Substitutions in a nanobody against a Parcubacteria peptidase

The target is a peptidase A2 domain-containing protein from the Parcubacteria group: MKFQYWTASGVLDTRGKMVKRPMLEVEFVDKDGIKTNAVGLIDSGADTTMLNIQYADSLGIKLDEKNTRNILGVGNGTVRVYVSRFRFKIKRMEGGEIEVPAWYVDSNNVDILLGQEVFFELFKIKFEKDHGVFELSQVKK

The starting nanobody, numbered sequentially along its chain, is: QVQLQESGGGLVQPGGSLRLSCAASGSISSINIVGWYRQPPGKQREWVATILGNGEAYYADSVKGRFAISRDNAKNTVYLQMNDLKPEDTAVYYCNARRRGGTSWGQGTQVTVSS

In silico complex, binder last:
Amino acid sequence: MKFQYWTASGVLDTRGKMVKRPMLEVEFVDKDGIKTNAVGLIDSGADTTMLNIQYADSLGIKLDEKNTRNILGVGNGTVRVYVSRFRFKIKRMEGGEIEVPAWYVDSNNVDILLGQEVFFELFKIKFEKDHGVFELSQVKK
Amino acid sequence: QVQLQESGGGLVQPGGSLRLSCAASGSISSINIVGWYRQPPGKQREWVATILGNGEAYYADSVKGRFAISRDNAKNTVYLQMNDLKPEDTAVYYCNARRRGGTSWGQGTQVTVSS
Repeated sequence: MKFQYWTASGVLDTRGKMVKRPMLEVEFVDKDGIKTNAVGLIDSGADTTMLNIQYADSLGIKLDEKNTRNILGVGNGTVRVYVSRFRFKIKRMEGGEIEVPAWYVDSNNVDILLGQEVFFELFKIKFEKDHGVFELSQVKK
Repeated sequence: QVQLQESGGGLVQPGGSLRLSCAASGSISSINIVGWYRQPPGKQREWVATILGNGEAYYADSVKGRFAISRDNAKNTVYLQMNDLKPEDTAVYYCNARRRGGTSWGQGTQVTVSS
């Protein structure tokens, strides 16, 4: 299934063109039973899916201080993450809920990153940025 | 804990416009995930729009191109500009802020779109 690249508002590349990113719209049901939409960056450079920690309460995730690790931040030292899970559906794609391991991070620079662990094993992902699209195809195993 | 209060609801004819406000009792500058939801008569509460701390915004398909979410951190307020209103937009509208320590909801404001 093909999806459009998303224009990153107010961000220019070195040629002065607007940056476009492979963003995937996802749906989840929060702890109050309300269907919520968000967008995740498909990030082949991320080992594990990451979410802003501010999603945790609405997802019904109880962050465990004993289940943390430190990971390397871009251009900085380490950042602390809480290890948990993320359950979601891909908008416009048929199929059930997907559950992936996830790191919850207290950083204003992170919303949702869809990383290598599990998510990249469920789909063949084809990036065609020259056409402004990417494609997800389910891997049956 | 932040308290949220919606305002700006009312009765409007189809094709009309309303601007909803969501005033917070404290600073929202650290709150990255703020949204609008609505509950139509006899239906479950549904997502409408979200604005992130960096100003990026996302919309439900039913409102794309008609609604615009914005935030003014200096005034601790989030707005929903609703244009080209339709009868199916009739609902109680709620704002929501997601925080590490808990999710806050407003009390809601009624929007009625009727001829």

All structures and binding outcomes here are predictions from modelled interfaces, not measurements.

True or false: Y58L with G102N would cost the binder some binding. True, predicted binding falls sharply against the starting design, our reference. Binder Y58 in CDR2 rests against target W6 and V39, while G102 in CDR3 only grazes target D57. The variant cannot be placed reliably, so losing the aromatic ring is only a possible cause.

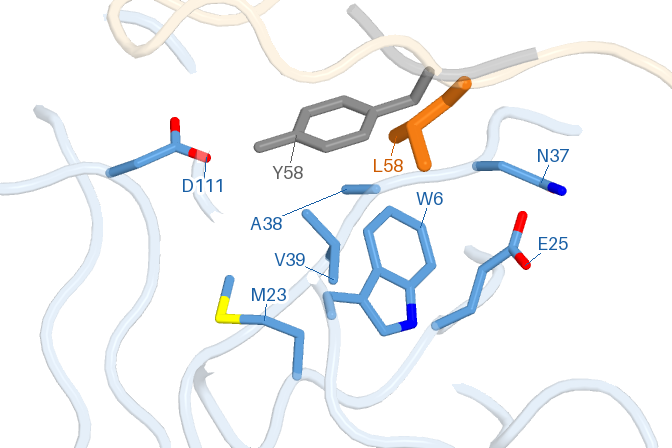
Y58L near target W6 and V39, with the old side chain gray, the new one orange and target residues blue. Each close-up shows one of several predicted models, with close polar atoms joined by dashes; some don't hold up in repeat predictions, and the text doesn't count them.

Is the N32E and R100Q variant worth pursuing? No, it is predicted to bind far worse. In the reference, N32 in CDR1 makes a backbone hydrogen bond to target Q54. R100 in CDR3 lies against target I53, hydrogen-bonds to Y82 and forms a salt bridge with E65. Neutral glutamine cannot supply that bridge, though the variant's position is too uncertain to show what fails.

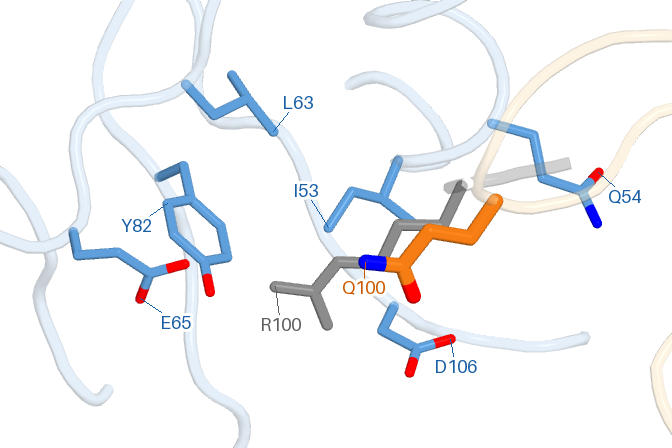
R100Q near target I53, E65 and Y82.

How is binding affected by S30Y with G102P? Very negatively, in the prediction. Binder S30 in CDR1 makes a backbone hydrogen bond to target Q54, and G102 skims target D57. No dependable complex emerges. Tyrosine's bulk or proline's rigidity could each disturb a loop.

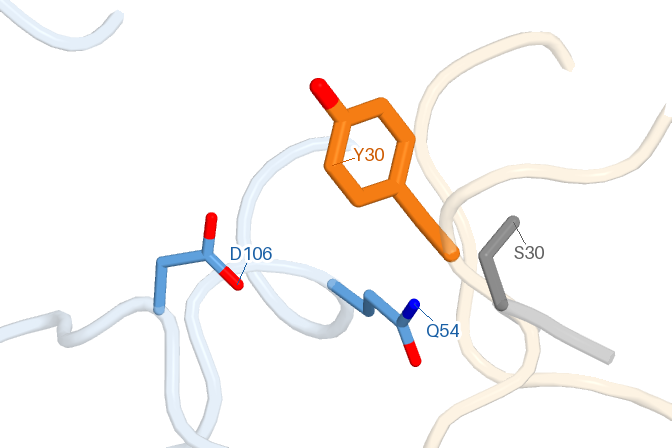
S30Y near target Q54 and D106.

True or false: N32V with Y58W would weaken binding. True, predicted binding drops. Binder V32 loses the backbone bond to target Q54, and W58 leaves target W6 and V39, only brushing D111. The larger ring may not fit there. Binder I31 takes over S30's bond to Q54, and R100 gains a salt bridge to target D106 but loses its packing against Y82.

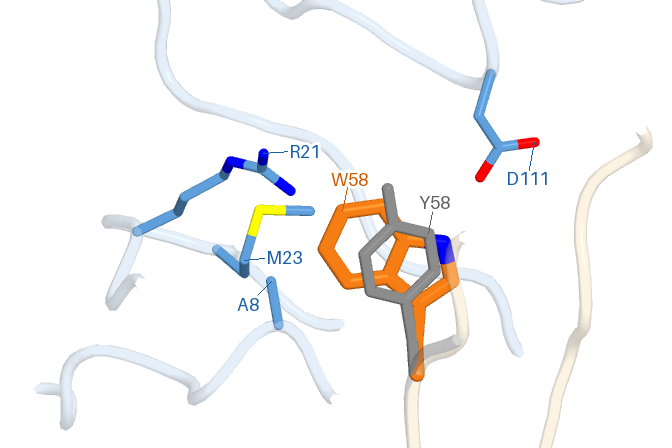
Y58W near target R21, M23 and D111, with the old binder laid onto the new pose.

Does S30H with I33V merit pursuing? No, expected binding is far weaker. Besides altering S30 beside target Q54, this step shortens I33 in CDR1, which nestles against target N52, Q54 and Y55. Valine may fill that space less well, but there is no trustworthy placement to check.

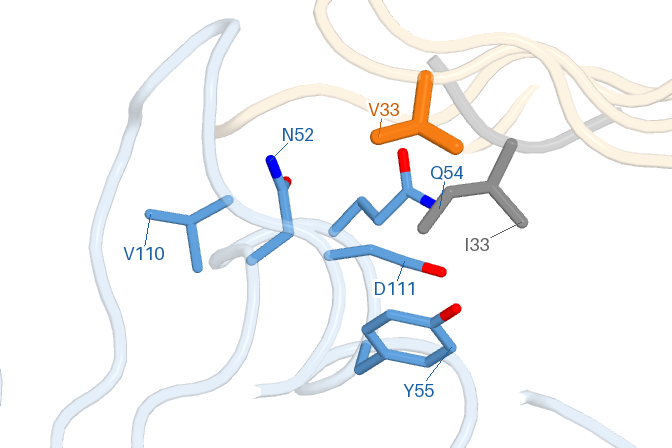
I33V near target N52, Q54 and Y55.

What do R100T and T103L do to binding? They lower it greatly in the model, leaving the binding position unresolved. Threonine lacks the reach and charge of binder R100. T103 in CDR3 hydrogen-bonds to target D57 through both backbone and side chain, and leucine has no hydroxyl to keep the second bond. Either loss could matter.

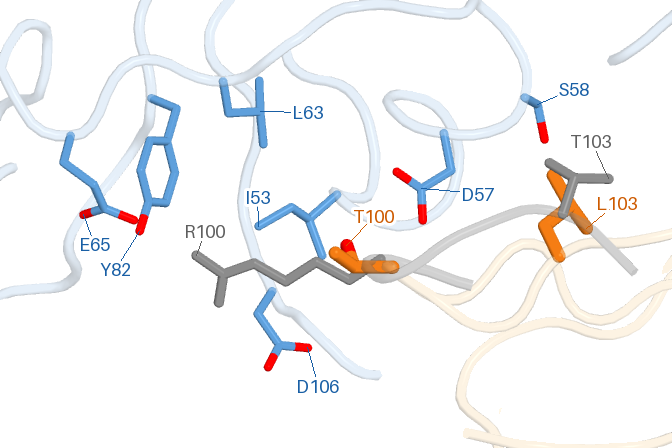
R100T and T103L near target D57, E65 and Y82.

True or false: I31S with L52T would cost some binding. False, predicted binding improves. In CDR1, I31 hardly meets target Q54, whereas S31 makes a backbone hydrogen bond to it, and the bonds from binder S30 and N32 disappear. In CDR2, T52 keeps leucine's contact with target D111, and R100 gains a salt bridge to target D106. Smaller, polar side chains may suit this polar surface. Both substitutions enter the reference.

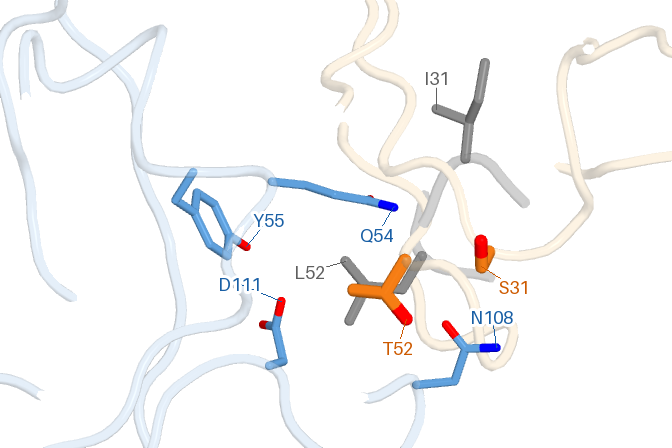
I31S and L52T near target Q54, N108 and D111.

Is I33H with R100H worth pursuing? No, computed binding is far worse, with no reliable arrangement of the complex. Histidine replaces the hydrophobic binder residue against target N52, Q54 and Y55. At position 100, it is shorter than arginine and mostly uncharged, probably a poor partner for target D106.

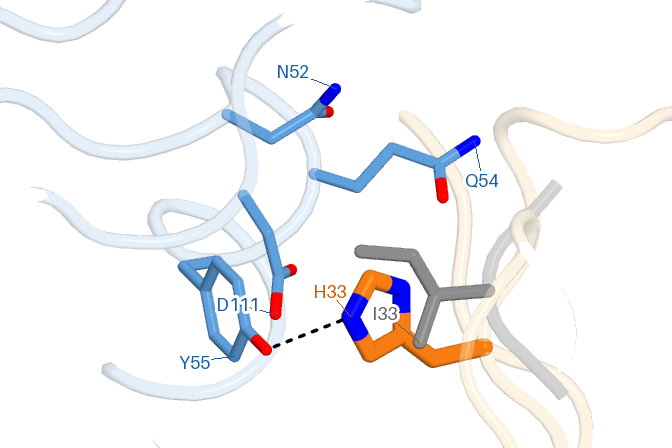
I33H near target N52, Q54 and Y55.

How does binding respond to S31I with T103S? It is predicted to fall steeply. Restoring isoleucine at binder position 31 removes that residue's backbone bond to target Q54. S103 keeps a hydroxyl yet loses both bonds to target D57. Threonine's methyl group may help orient it, though the two substitutions cannot be separated.

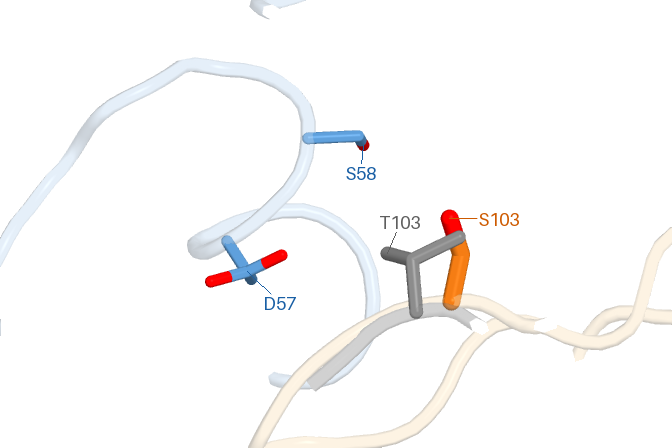
T103S near target D57 and S58.

True or false: I33L with R99T would weaken binding. True, and the predicted loss is large. Binder L33 keeps the backbone bond to target Q54 and still meets Q54 and Y55, but no longer N52. Position 99 in CDR3 only skims Q54 before and after. These small contact changes do not explain so large a drop.

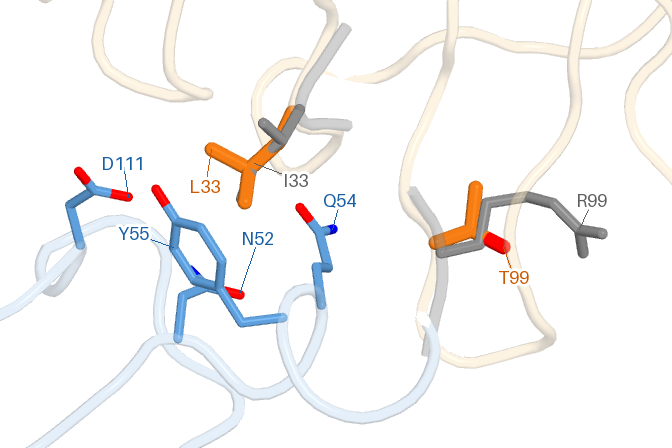
I33L and R99T near target N52, Q54 and Y55.

Is S31I with T103G a variant to pursue? No, modelled binding is far poorer. Binder I31 again lacks the bond to target Q54, and G103 leaves target D57, only grazing K31. The binder shifts: N32 regains its backbone bond to Q54, but framework Y37 loses its hydrogen bond to target T36, and R98 in CDR3 loses contact with Q54. The D57 bonds may help hold the binder in place.

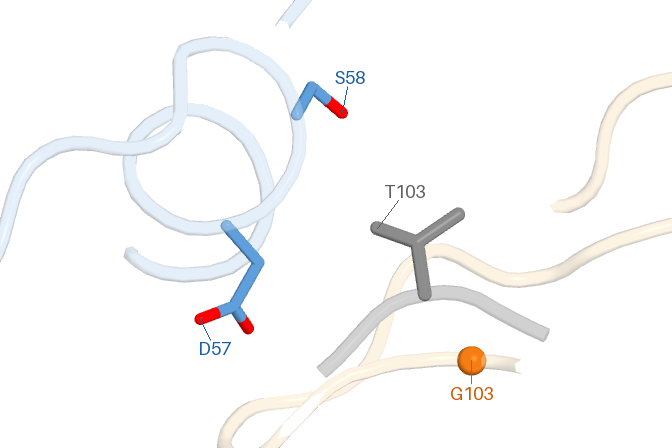
T103G near target D57 and S58.

How is binding affected by I33L with R100M? Very negatively, by prediction, and the binder finds no convincing position. Leucine changes the branching of the side chain beside target N52 and Y55. Methionine offers some of arginine's length, but neither its charge for target D106 nor its hydrogen bond to Y82.

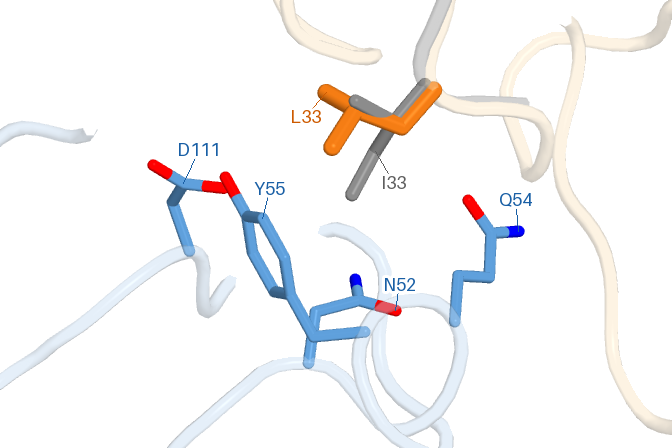
I33L near target N52, Q54 and Y55, with the variant laid onto the earlier design's pose.

True or false: G53V with E56Q would cost some binding. False, the model predicts a gain. In CDR2, G53 has no lasting contact, while V53 reaches target N108. Q56 gives up glutamate's salt bridge to target R21 and just brushes W6. Binder N32 gains a hydrogen bond to target Q54 and Y58 adds target A38, although binder K64 approaches the like-charged target K91. The added contacts may outweigh these costs. Both substitutions join the reference.

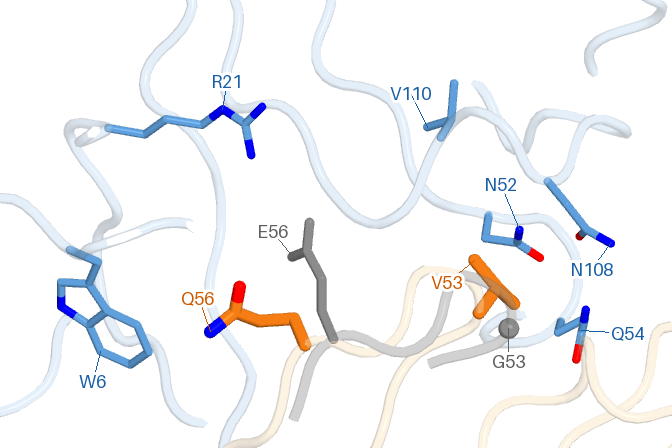
G53V and E56Q near target W6, R21 and N108.

Is S31T with Y58F worth pursuing? Yes, it is expected to bind better. Binder T31 keeps serine's hydrogen bonds to target Q54 and N108 and also sits snugly against N108, plausibly through its extra methyl group. F58 retains target W6, A38 and V39 and adds N37, suggesting that tyrosine's hydroxyl is dispensable. Binder I33 loses its backbone bond to Q54. The pair is carried into the reference.

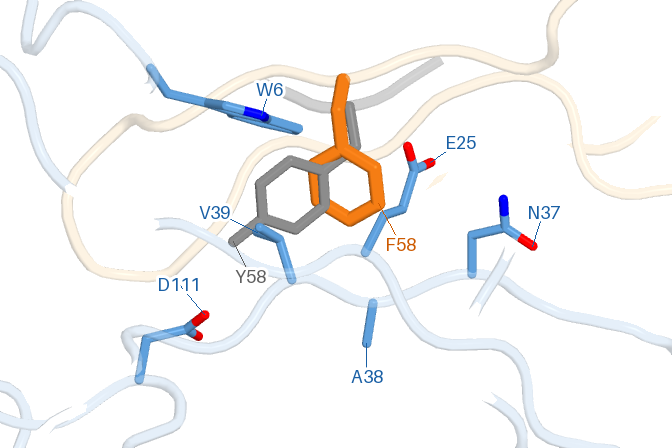
Y58F near target W6, N37, A38 and V39.

What happens to binding with S29R and I33A? It drops heavily in the prediction. In CDR1, S29 makes no steady contact, and R29 merely grazes target N108. A33 loses isoleucine's contact with target Y55, perhaps leaving a gap. Binder N32 also loses its hydrogen bond to target Q54, and R98 its packing against target S58.

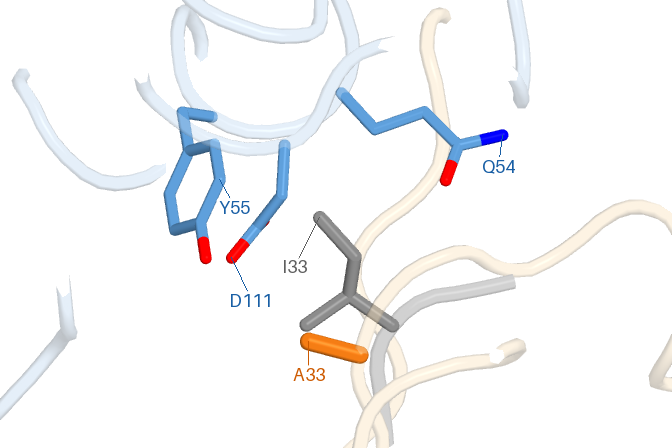
I33A near target Q54 and Y55.

The best design carries T31, T52, V53, Q56 and F58, and is predicted to bind far better than the start, with a confidently modelled interface: QVQLQESGGGLVQPGGSLRLSCAASGSISSTNIVGWYRQPPGKQREWVATITVNGQAFYADSVKGRFAISRDNAKNTVYLQMNDLKPEDTAVYYCNARRRGGTSWGQGTQVTVSS

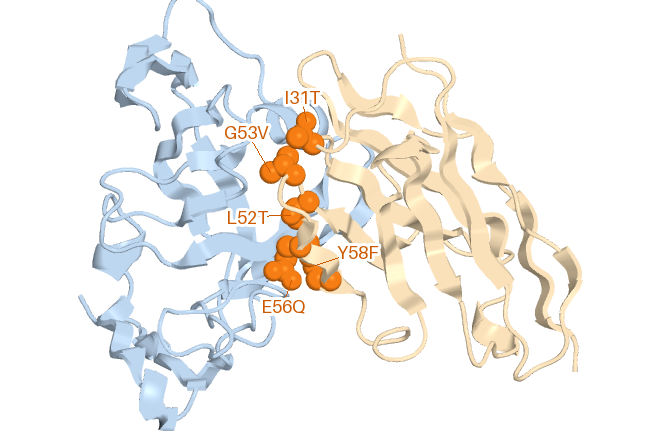
The final complex, with the target pale blue, the binder pale orange and side chains that differ from the start as orange spheres.

The predictions favor a binder that grips the target's helical stretch from I53 to S58. That means a small hydroxyl-bearing residue at 31 for target Q54 and N108, N32 bonding to Q54, isoleucine at 33 against Y55, R98 along Q54, Y55 and S58, and threonine at 103 for D57. Position 100 suits a long, positive arginine that reaches target Y82 and D106.

In CDR2, the models favor compact T52 and V53 against target D111, neutral Q56 by W6, and phenylalanine at 58 over W6 and N37 to V39. The unchanged framework also contributes: binder Y37, R45 and W105 meet target I34, W47 meets T36 and N37, and D61 pairs with K91 and R92.

The predictions argue against replacing binder I33, R100 or T103, and against leucine or tryptophan at 58. Every step changes two residues, however, so these preferences are inferences, and no substitution is tested alone against its reference.